# A nanobody against a RelE/ParE family toxin

The target is a type II toxin-antitoxin system RelE/ParE family toxin from a Verrucomicrobiota bacterium.

Target sequence: MGLEIRLTKRAEEDLNEIFNYVAQDNPDAAERFAQRLLKRTEILRTFPNAGRTFRKRERIRRLVEGPILILYTVHLQARQVEIRRFWHGARGTPKGDDI

Starting nanobody, numbered sequentially: QVQLAETGGGLVQPGGARTLSCAASESILKFVRVGWYRQAPGKPRELVAEIYLAGVIRYGDSLKGRFTISRDNAANTVNLQMNNLAPEDTALYYCNARQILALRFVDYWGQGTQVTVSS

Computed backbone of the complex, before any changes:
Amino acid sequence: MGLEIRLTKRAEEDLNEIFNYVAQDNPDAAERFAQRLLKRTEILRTFPNAGRTFRKRERIRRLVEGPILILYTVHLQARQVEIRRFWHGARGTPKGDDI
Amino acid sequence: QVQLAETGGGLVQPGGARTLSCAASESILKFVRVGWYRQAPGKPRELVAEIYLAGVIRYGDSLKGRFTISRDNAANTVNLQMNNLAPEDTALYYCNARQILALRFVDYWGQGTQVTVSS
């Protein structure tokens, strides 16, 4: 059994925004991409350290799926992975108040 | 807990028009798409029209521009205007809403509203 994955409210909004952005061109592509992104995120239940350290002080890690950065923190005592953002790389490097 | 309620069905003469309305128990802005599907007896369910949160609209292939989907955010409804109805449009019309929830797609369906076009 793995860790619980919890999305922040901002991460949920990010998923919807990304979905809508892709769907503007091709709704079928948006659904396939969302499926891939969600499946990639699920691996963190078992492999919470699969992402690389992104911000050491804040203990933020990043996992990549295509153009999307999955920004998350691991809370082992709570047995939880918290997904803080889904960030499109074309927006540049996320900054502290972006996470 | 999401509930969808379809209204506007009934008997209509060929060439007639109808507006179907789908009311959601939660804000329709929570769904990545909302749409209308139909199923005639003995036939598979087919897409009639869907509208994505960003506003992209798709219609089923067989409708030839006779149907228009619109979203009313203030009324929290998704409406289907059907024009020039023919007997082949007779079907049970369902509202569907899709949400990304807890890392999966979740679909919600209404109970359907019957549209019957007399022959």
């Amino acid at each position: 059994m793995g860790l619980e994955i919890r999305l922040t409210k901002r991460a949920e909004e990010d998923l919807n925004e990304i979905f809508n952005y892709v769907a503007q061109d091709n709704p079928d592509a948006a659904e396939r991409f969302a499926q891939r992104l969600l499946k990639r995120t699920e691996i963190l239940r078992t492999f919470p350290n699969a992402g690389r350290t992104f911000r050491k002080r804040e203990r933020i890690r990043r996992l990549v799926e295509g153009p999307i950065l999955i920004l998350y923190t691991v809370h082992l005592q709570a047995r939880q992975v918290e997904i803080r953002r889904f960030w499109h790389g074309a927006r540049g490097t996320p900054k502290g108040d972006d996470i | 807990q999401v509930q969808l309620a379809e209204t506007g069905g009934g008997l209509v003469q060929p060439g007639g028009a109808r507006t179907l309305s789908c009311a959601a128990s939660e804000s329709i802005l929570k769904f990545v798409r909302v749409g209308w599907y139909r199923q005639a007896p003995g036939k598979p369910r087919e897409l009639v029209a869907e509208i994505y949160l960003a506003g992209v609209i798709r219609y089923g292939d067989s409708l030839k521009g006779r149907f228009t989907i619109s979203r009313d955010n203030a009324a929290n409804t998704v409406n289907l205007q059907m024009n020039n109805l023919a007997p082949e449009d007779t079907a049970l019309y369902y509202c569907n809403a899709r949400q990304i929830l807890a890392l999966r797609f979740v679909d919600y369906w209404g109970q359907g509203t019957q549209v019957t076009v007399s022959s």

Every structure and binding outcome here comes from computation, not experiment.

## The CDR3 loop

The first candidate, Q99R, changes a CDR3 glutamine with no steady target contact. Once it is made, the predicted interaction strengthens, and the mutation is kept. Arg99 has no steady partner either, so contacts do not explain the gain.

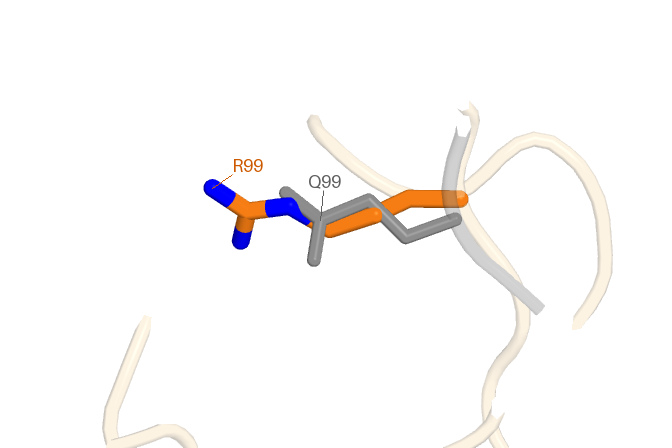
Q99R, with no target residue near enough to draw; close-ups show the old side chain in gray, the new in orange and target residues in blue. In every panel, a dashed line is a polar contact in that particular model; the text goes by what most predictions agree on, which may be fewer bonds.

Let's talk about F105K, which replaces a CDR3 ring lying against the target's Phe19, Glu31, Ala34 and Gln35. It hurts predicted binding badly. The complex cannot be modelled reliably, but a flexible, charged lysine probably substitutes poorly for a ring beside Phe19.

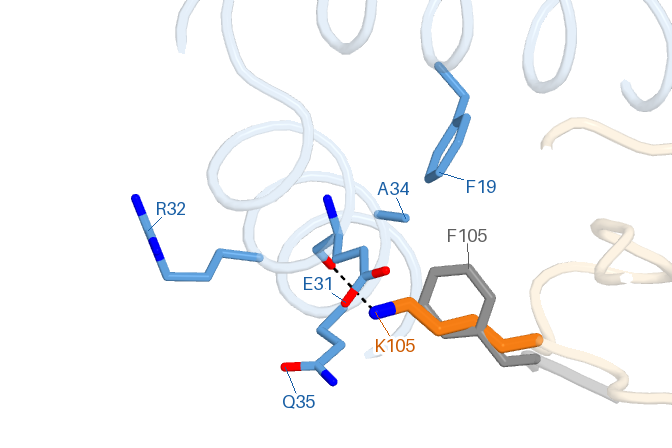
F105K with target Phe19, Glu31, Ala34 and Gln35.

F105W puts a larger ring against the same residues. Predicted binding moves downward. Trp105 keeps Phe19, Glu31 and Ala34 but loses Gln35, and the binder's Ile100 leaves Phe19. The extra bulk may disturb neighboring packing, so Phe105 stays.

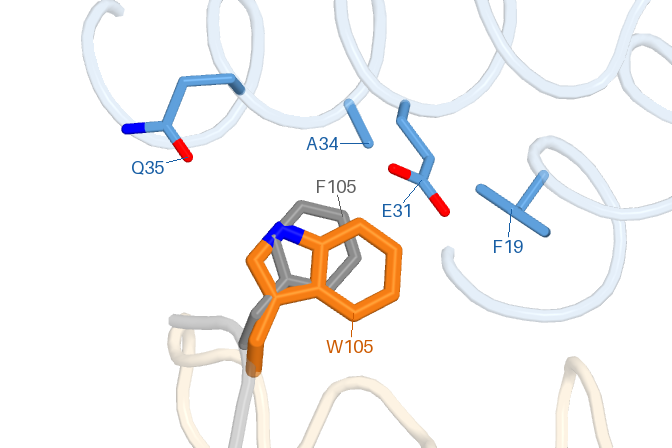
F105W with target Phe19, Glu31, Ala34 and Gln35.

## Contacts across the three CDRs

In CDR2, A54N replaces an alanine touching the target's Asn20 and Gln24. This binder is predicted to underperform the best design so far. Asn54 hydrogen-bonds to the Asn20 backbone but loses Gln24, and the new bond may not repay the cost of removing water from an amide.

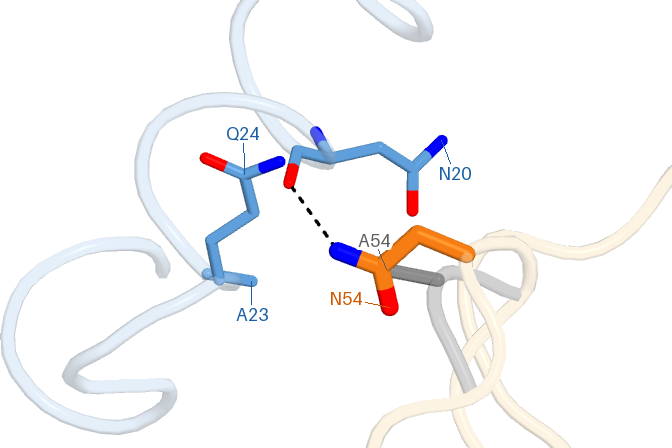
A54N with target Asn20, Ala23 and Gln24.

L103Y alters a CDR3 leucine nestled among the target's strand residues Ile5 and Leu7 and helix residues Leu38, Thr41 and Glu42. Predicted binding goes down sharply. Tyr103 retains only the strand contacts, suggesting that a flat ring cannot fill this site as a branched leucine does.

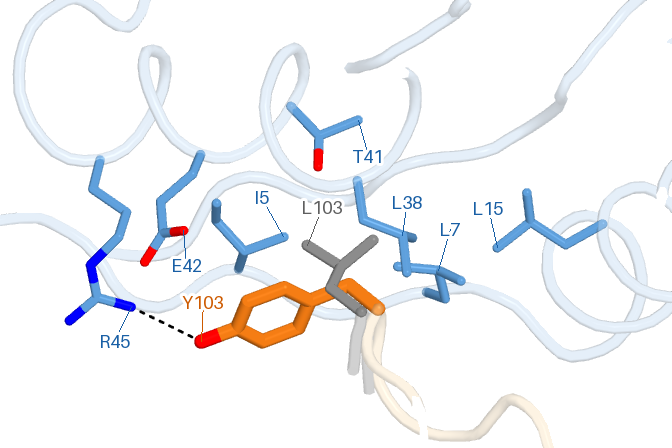
L103Y with target Ile5, Leu7, Leu38, Thr41 and Glu42.

V32H changes a CDR1 valine resting on the target's Phe19. With it in place, the modelled interaction is essentially preserved. His32 also rests on Phe19, apparently doing the same job, and the valine is retained.

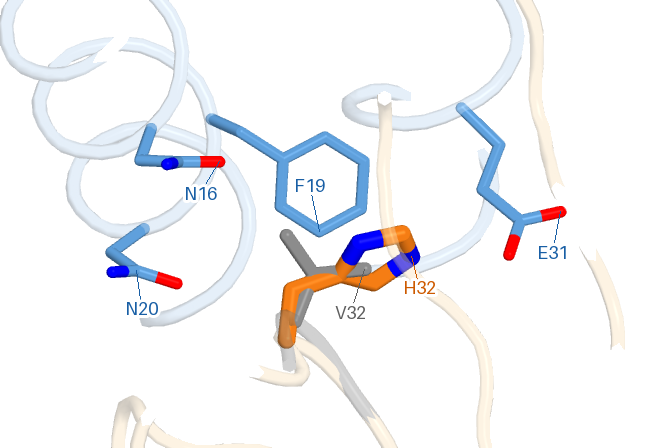
V32H with target Asn16, Phe19, Asn20 and Glu31.

Next consider V56P, where the CDR2 valine touches the target's Gln24 and Pro27. It helps predicted binding and is carried forward. Pro56 keeps those contacts and adds target Ala23, which the binder's Ala54 now reaches too. Proline restricts the backbone and may hold the loop in a favorable shape.

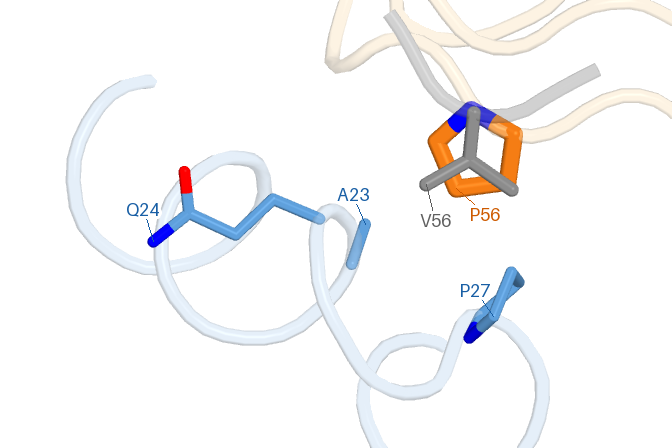
V56P with target Ala23, Gln24 and Pro27.

I100R replaces a CDR3 isoleucine set against the target's hydrophobic Leu15, Phe19 and Leu38. The predicted direction is steeply downward. Arg100 keeps Leu15, forms a salt bridge with Glu12, and hydrogen-bonds to Asn16 and the Glu12 backbone. However, it abandons Phe19 and Leu38, and the binder's Tyr52 also loses Phe19. The polar gains seem unable to replace that hydrophobic packing.

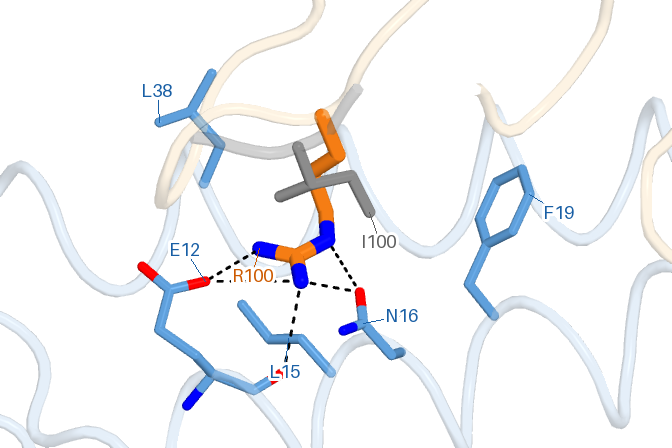
I100R with target Glu12, Leu15, Asn16, Phe19 and Leu38.

V32N returns to the CDR1 valine on the target's Phe19. The candidate is predicted to perform like the best design so far and is not kept. Asn32 holds Phe19 and adds hydrogen bonds to Asn16 and Asn20, which perhaps merely replace bonds to water.

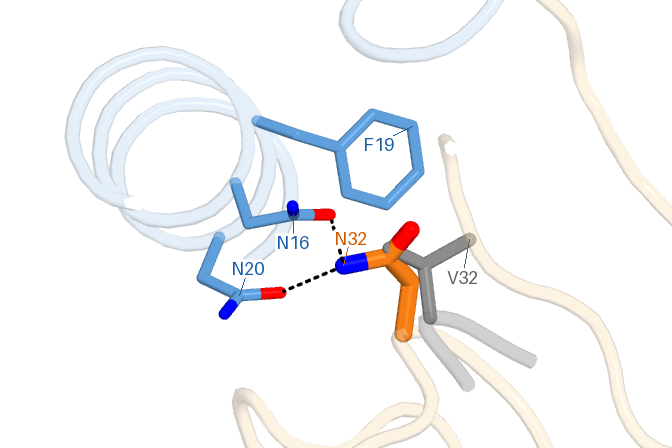
V32N with target Asn16, Phe19 and Asn20.

L53R changes a CDR2 leucine lying against the target's Asn20. Predicted binding stays put, and the leucine remains. Arg53 only grazes Asn20, so close packing there appears dispensable.

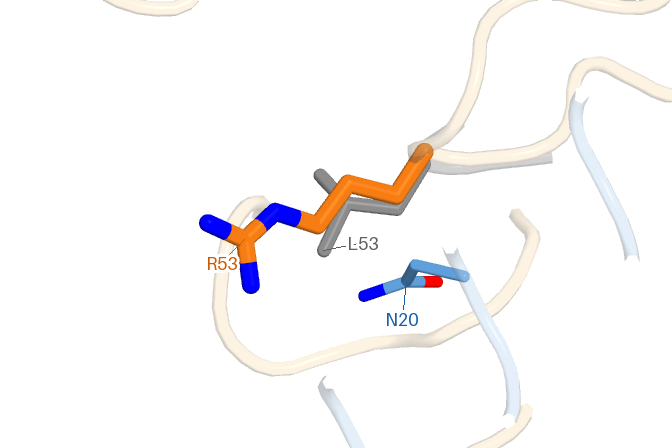
L53R with target Asn20.

L103W brings a larger ring to the leucine's site between the target's strand and helix. Once it is introduced, the predicted interaction is undermined. Trp103 touches Ile5, Leu7, Glu42 and Arg45 but misses Leu38 and Thr41, and the binder's Ile100 loses Leu38 too. Shape again seems to matter, although it is unclear why tyrosine fares worse.

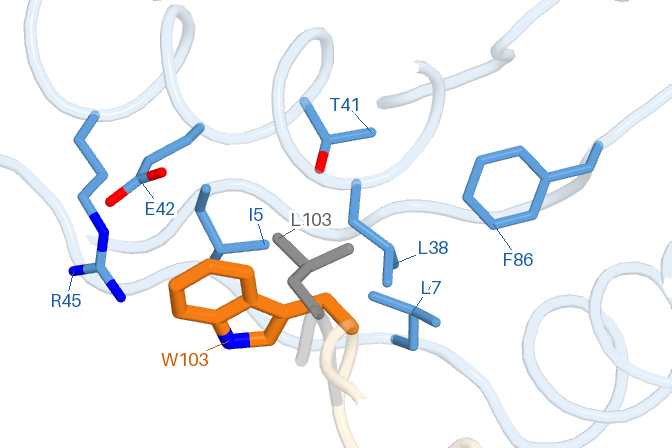
L103W with target Ile5, Leu7, Leu38, Thr41, Glu42 and Arg45.

## CDR2 and the helix around Asn20

Now take A54Y, at an alanine that by this point touches the target's Asn20, Ala23 and Gln24. It improves predicted binding and is kept. Tyr54 lies on Asn20 and hydrogen-bonds to Glu17, a reach that the shorter asparagine lacks and a plausible source of the gain. Elsewhere, the binder's Val32 and Ile100 backbone engage target Asn16, and its Arg58 meets Pro27, while its Arg33 and Tyr52 lose polar links to Glu31.

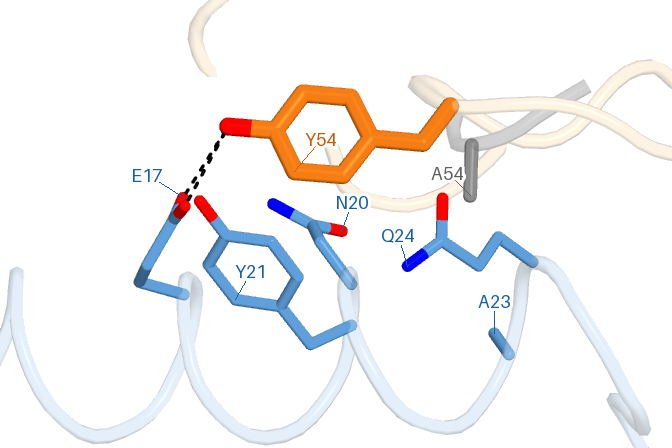
A54Y with target Glu17, Asn20, Tyr21, Ala23 and Gln24.

Y52L removes a CDR2 ring spanning the target's Phe19, Ala23 and Pro27. The computed trend in binding is strongly downward. No dependable pose emerges, so we can only infer that leucine lacks the broad surface needed to cover this patch.

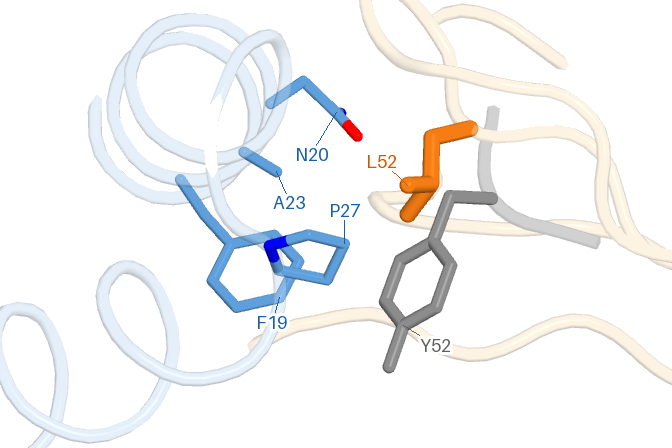
Y52L with target Phe19, Asn20, Ala23 and Pro27.

Y54T shortens the side chain that touches the target's Glu17 and Asn20. The resulting binder is predicted to fall short of the best design so far. Thr54 contacts Asn20 and Gln24 and hydrogen-bonds to the Gln24 backbone, but loses Glu17. The binder's Arg33 and Tyr52 regain Glu31, while its Ala102 loses a backbone bond to Glu12. As with asparagine, a short polar group seems to offer less than tyrosine's reach.

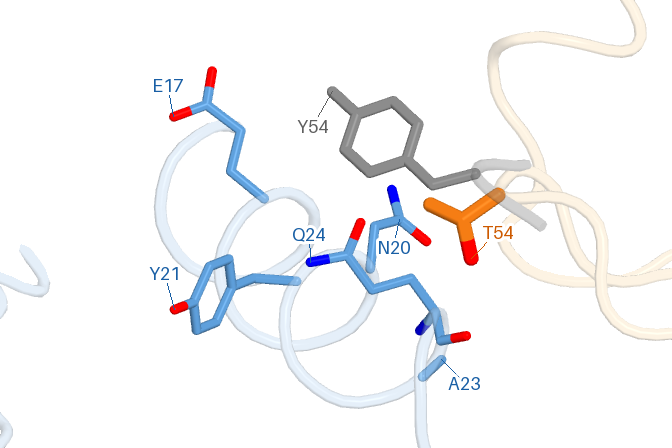
Y54T with target Glu17, Asn20, Tyr21, Ala23 and Gln24.

L53N puts a small amide in place of the leucine on the target's Asn20. Predicted binding drops. Asn53 still touches Asn20 and the binder's Arg33 regains Glu31, but the CDR3 backbone loses its hydrogen bonds to target Asn16 and Glu12. Since arginine was tolerated earlier, a shift in the binder's seating is a likelier cause than polarity alone.

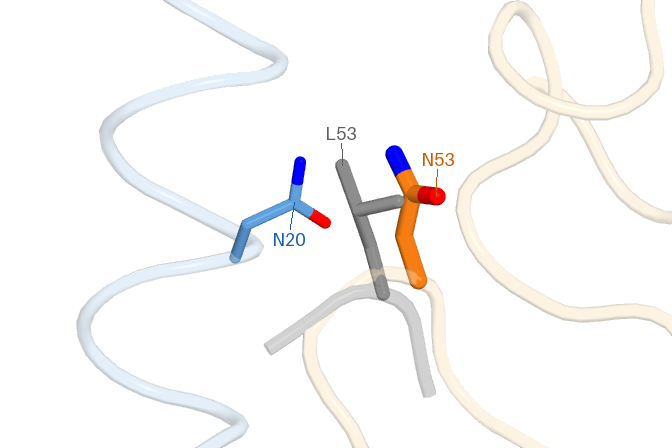
L53N with target Asn20.

P56S replaces the proline against the target's Gln24 and Pro27. With this change, the modelled interaction weakens. Ser56 keeps those contacts and hydrogen-bonds to the backbone of Ala23 and Gln24. The binder's links to Glu31 return, yet the same CDR3 backbone bonds disappear, consistent with proline helping to position the binder.

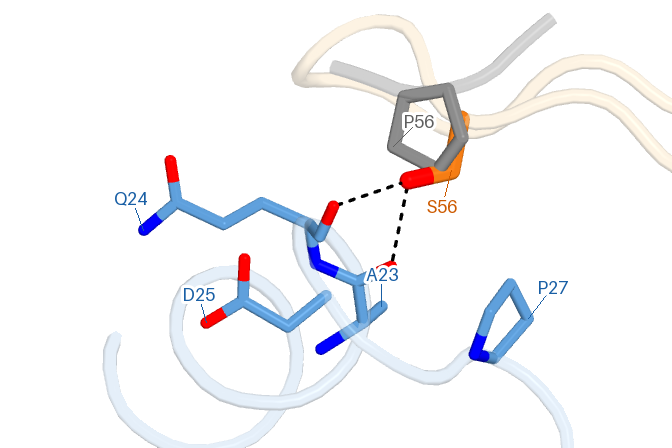
P56S with target Ala23, Gln24, Asp25 and Pro27.

## The middle of CDR3

Let's look at L103A, which trims the leucine among the target's Ile5, Leu7, Leu38, Thr41 and Glu42. It greatly harms predicted binding. Ala103 reaches only Leu7, probably leaving the site underfilled. Smaller and larger side chains alike have now fared worse than leucine.

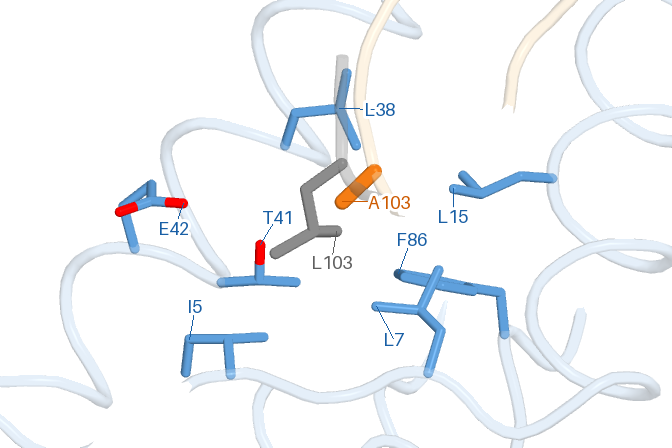
L103A with target Ile5, Leu7, Leu38, Thr41 and Glu42.

A102R changes an alanine whose backbone hydrogen-bonds to the target's Glu12. Predicted binding heads upward, and the mutation is kept. Arg102 preserves that bond without adding a steady side-chain contact. Attraction to nearby acidic residues might help, but the contacts leave the gain unexplained.

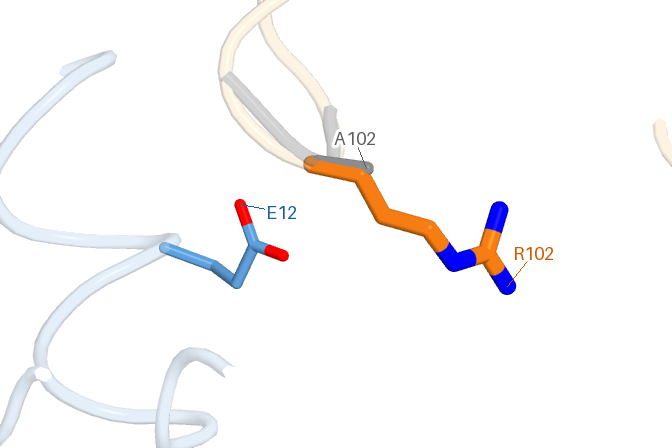
A102R with target Glu12.

## What the target wants

The best design overall combines Q99R, V56P, A54Y and A102R. It has a confidently modelled interface and is predicted to bind far better than the starting nanobody.

Final sequence: QVQLAETGGGLVQPGGARTLSCAASESILKFVRVGWYRQAPGKPRELVAEIYLYGPIRYGDSLKGRFTISRDNAANTVNLQMNNLAPEDTALYYCNARRILRLRFVDYWGQGTQVTVSS

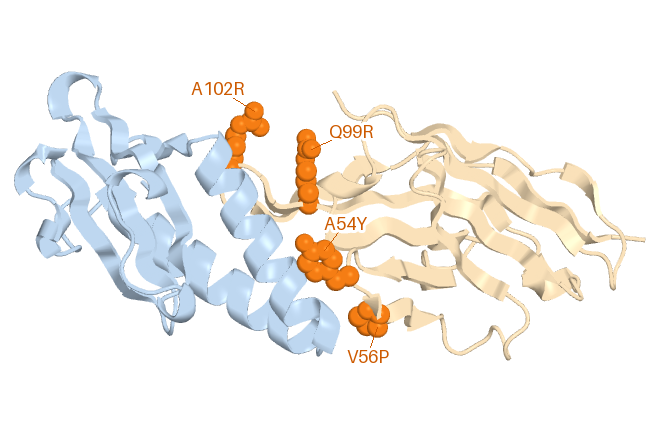
The final complex, with the target in pale blue, the binder in pale orange and side chains changed from the start as orange spheres.

Above all, the predictions favor well-fitted hydrophobic packing. The binder's Leu103 fills the site between the target's strand and helix, and its Ile100 covers Leu15, Phe19 and Leu38. Its aromatic Phe105 and Tyr52 both meet target Phe19.

Around this core, they favor a rigid proline at binder position 56 and a tyrosine at 54 that reaches target Glu17. Arginines at 99 and 102 help for unclear reasons. The binder's Arg58 and Arg98 form salt bridges with target Asp28 and Glu31, though neither was varied. Binder position 32 accepts valine, histidine or asparagine, and 53 accepts leucine or arginine.

The predictions argue against positive charge at binder positions 100 and 105, resizing Leu103, enlarging Phe105, replacing Tyr52 with leucine, and short polar residues at 53, 54 or 56. An added hydrogen bond is not enough to judge a mutation by: check which contacts are given up to make it.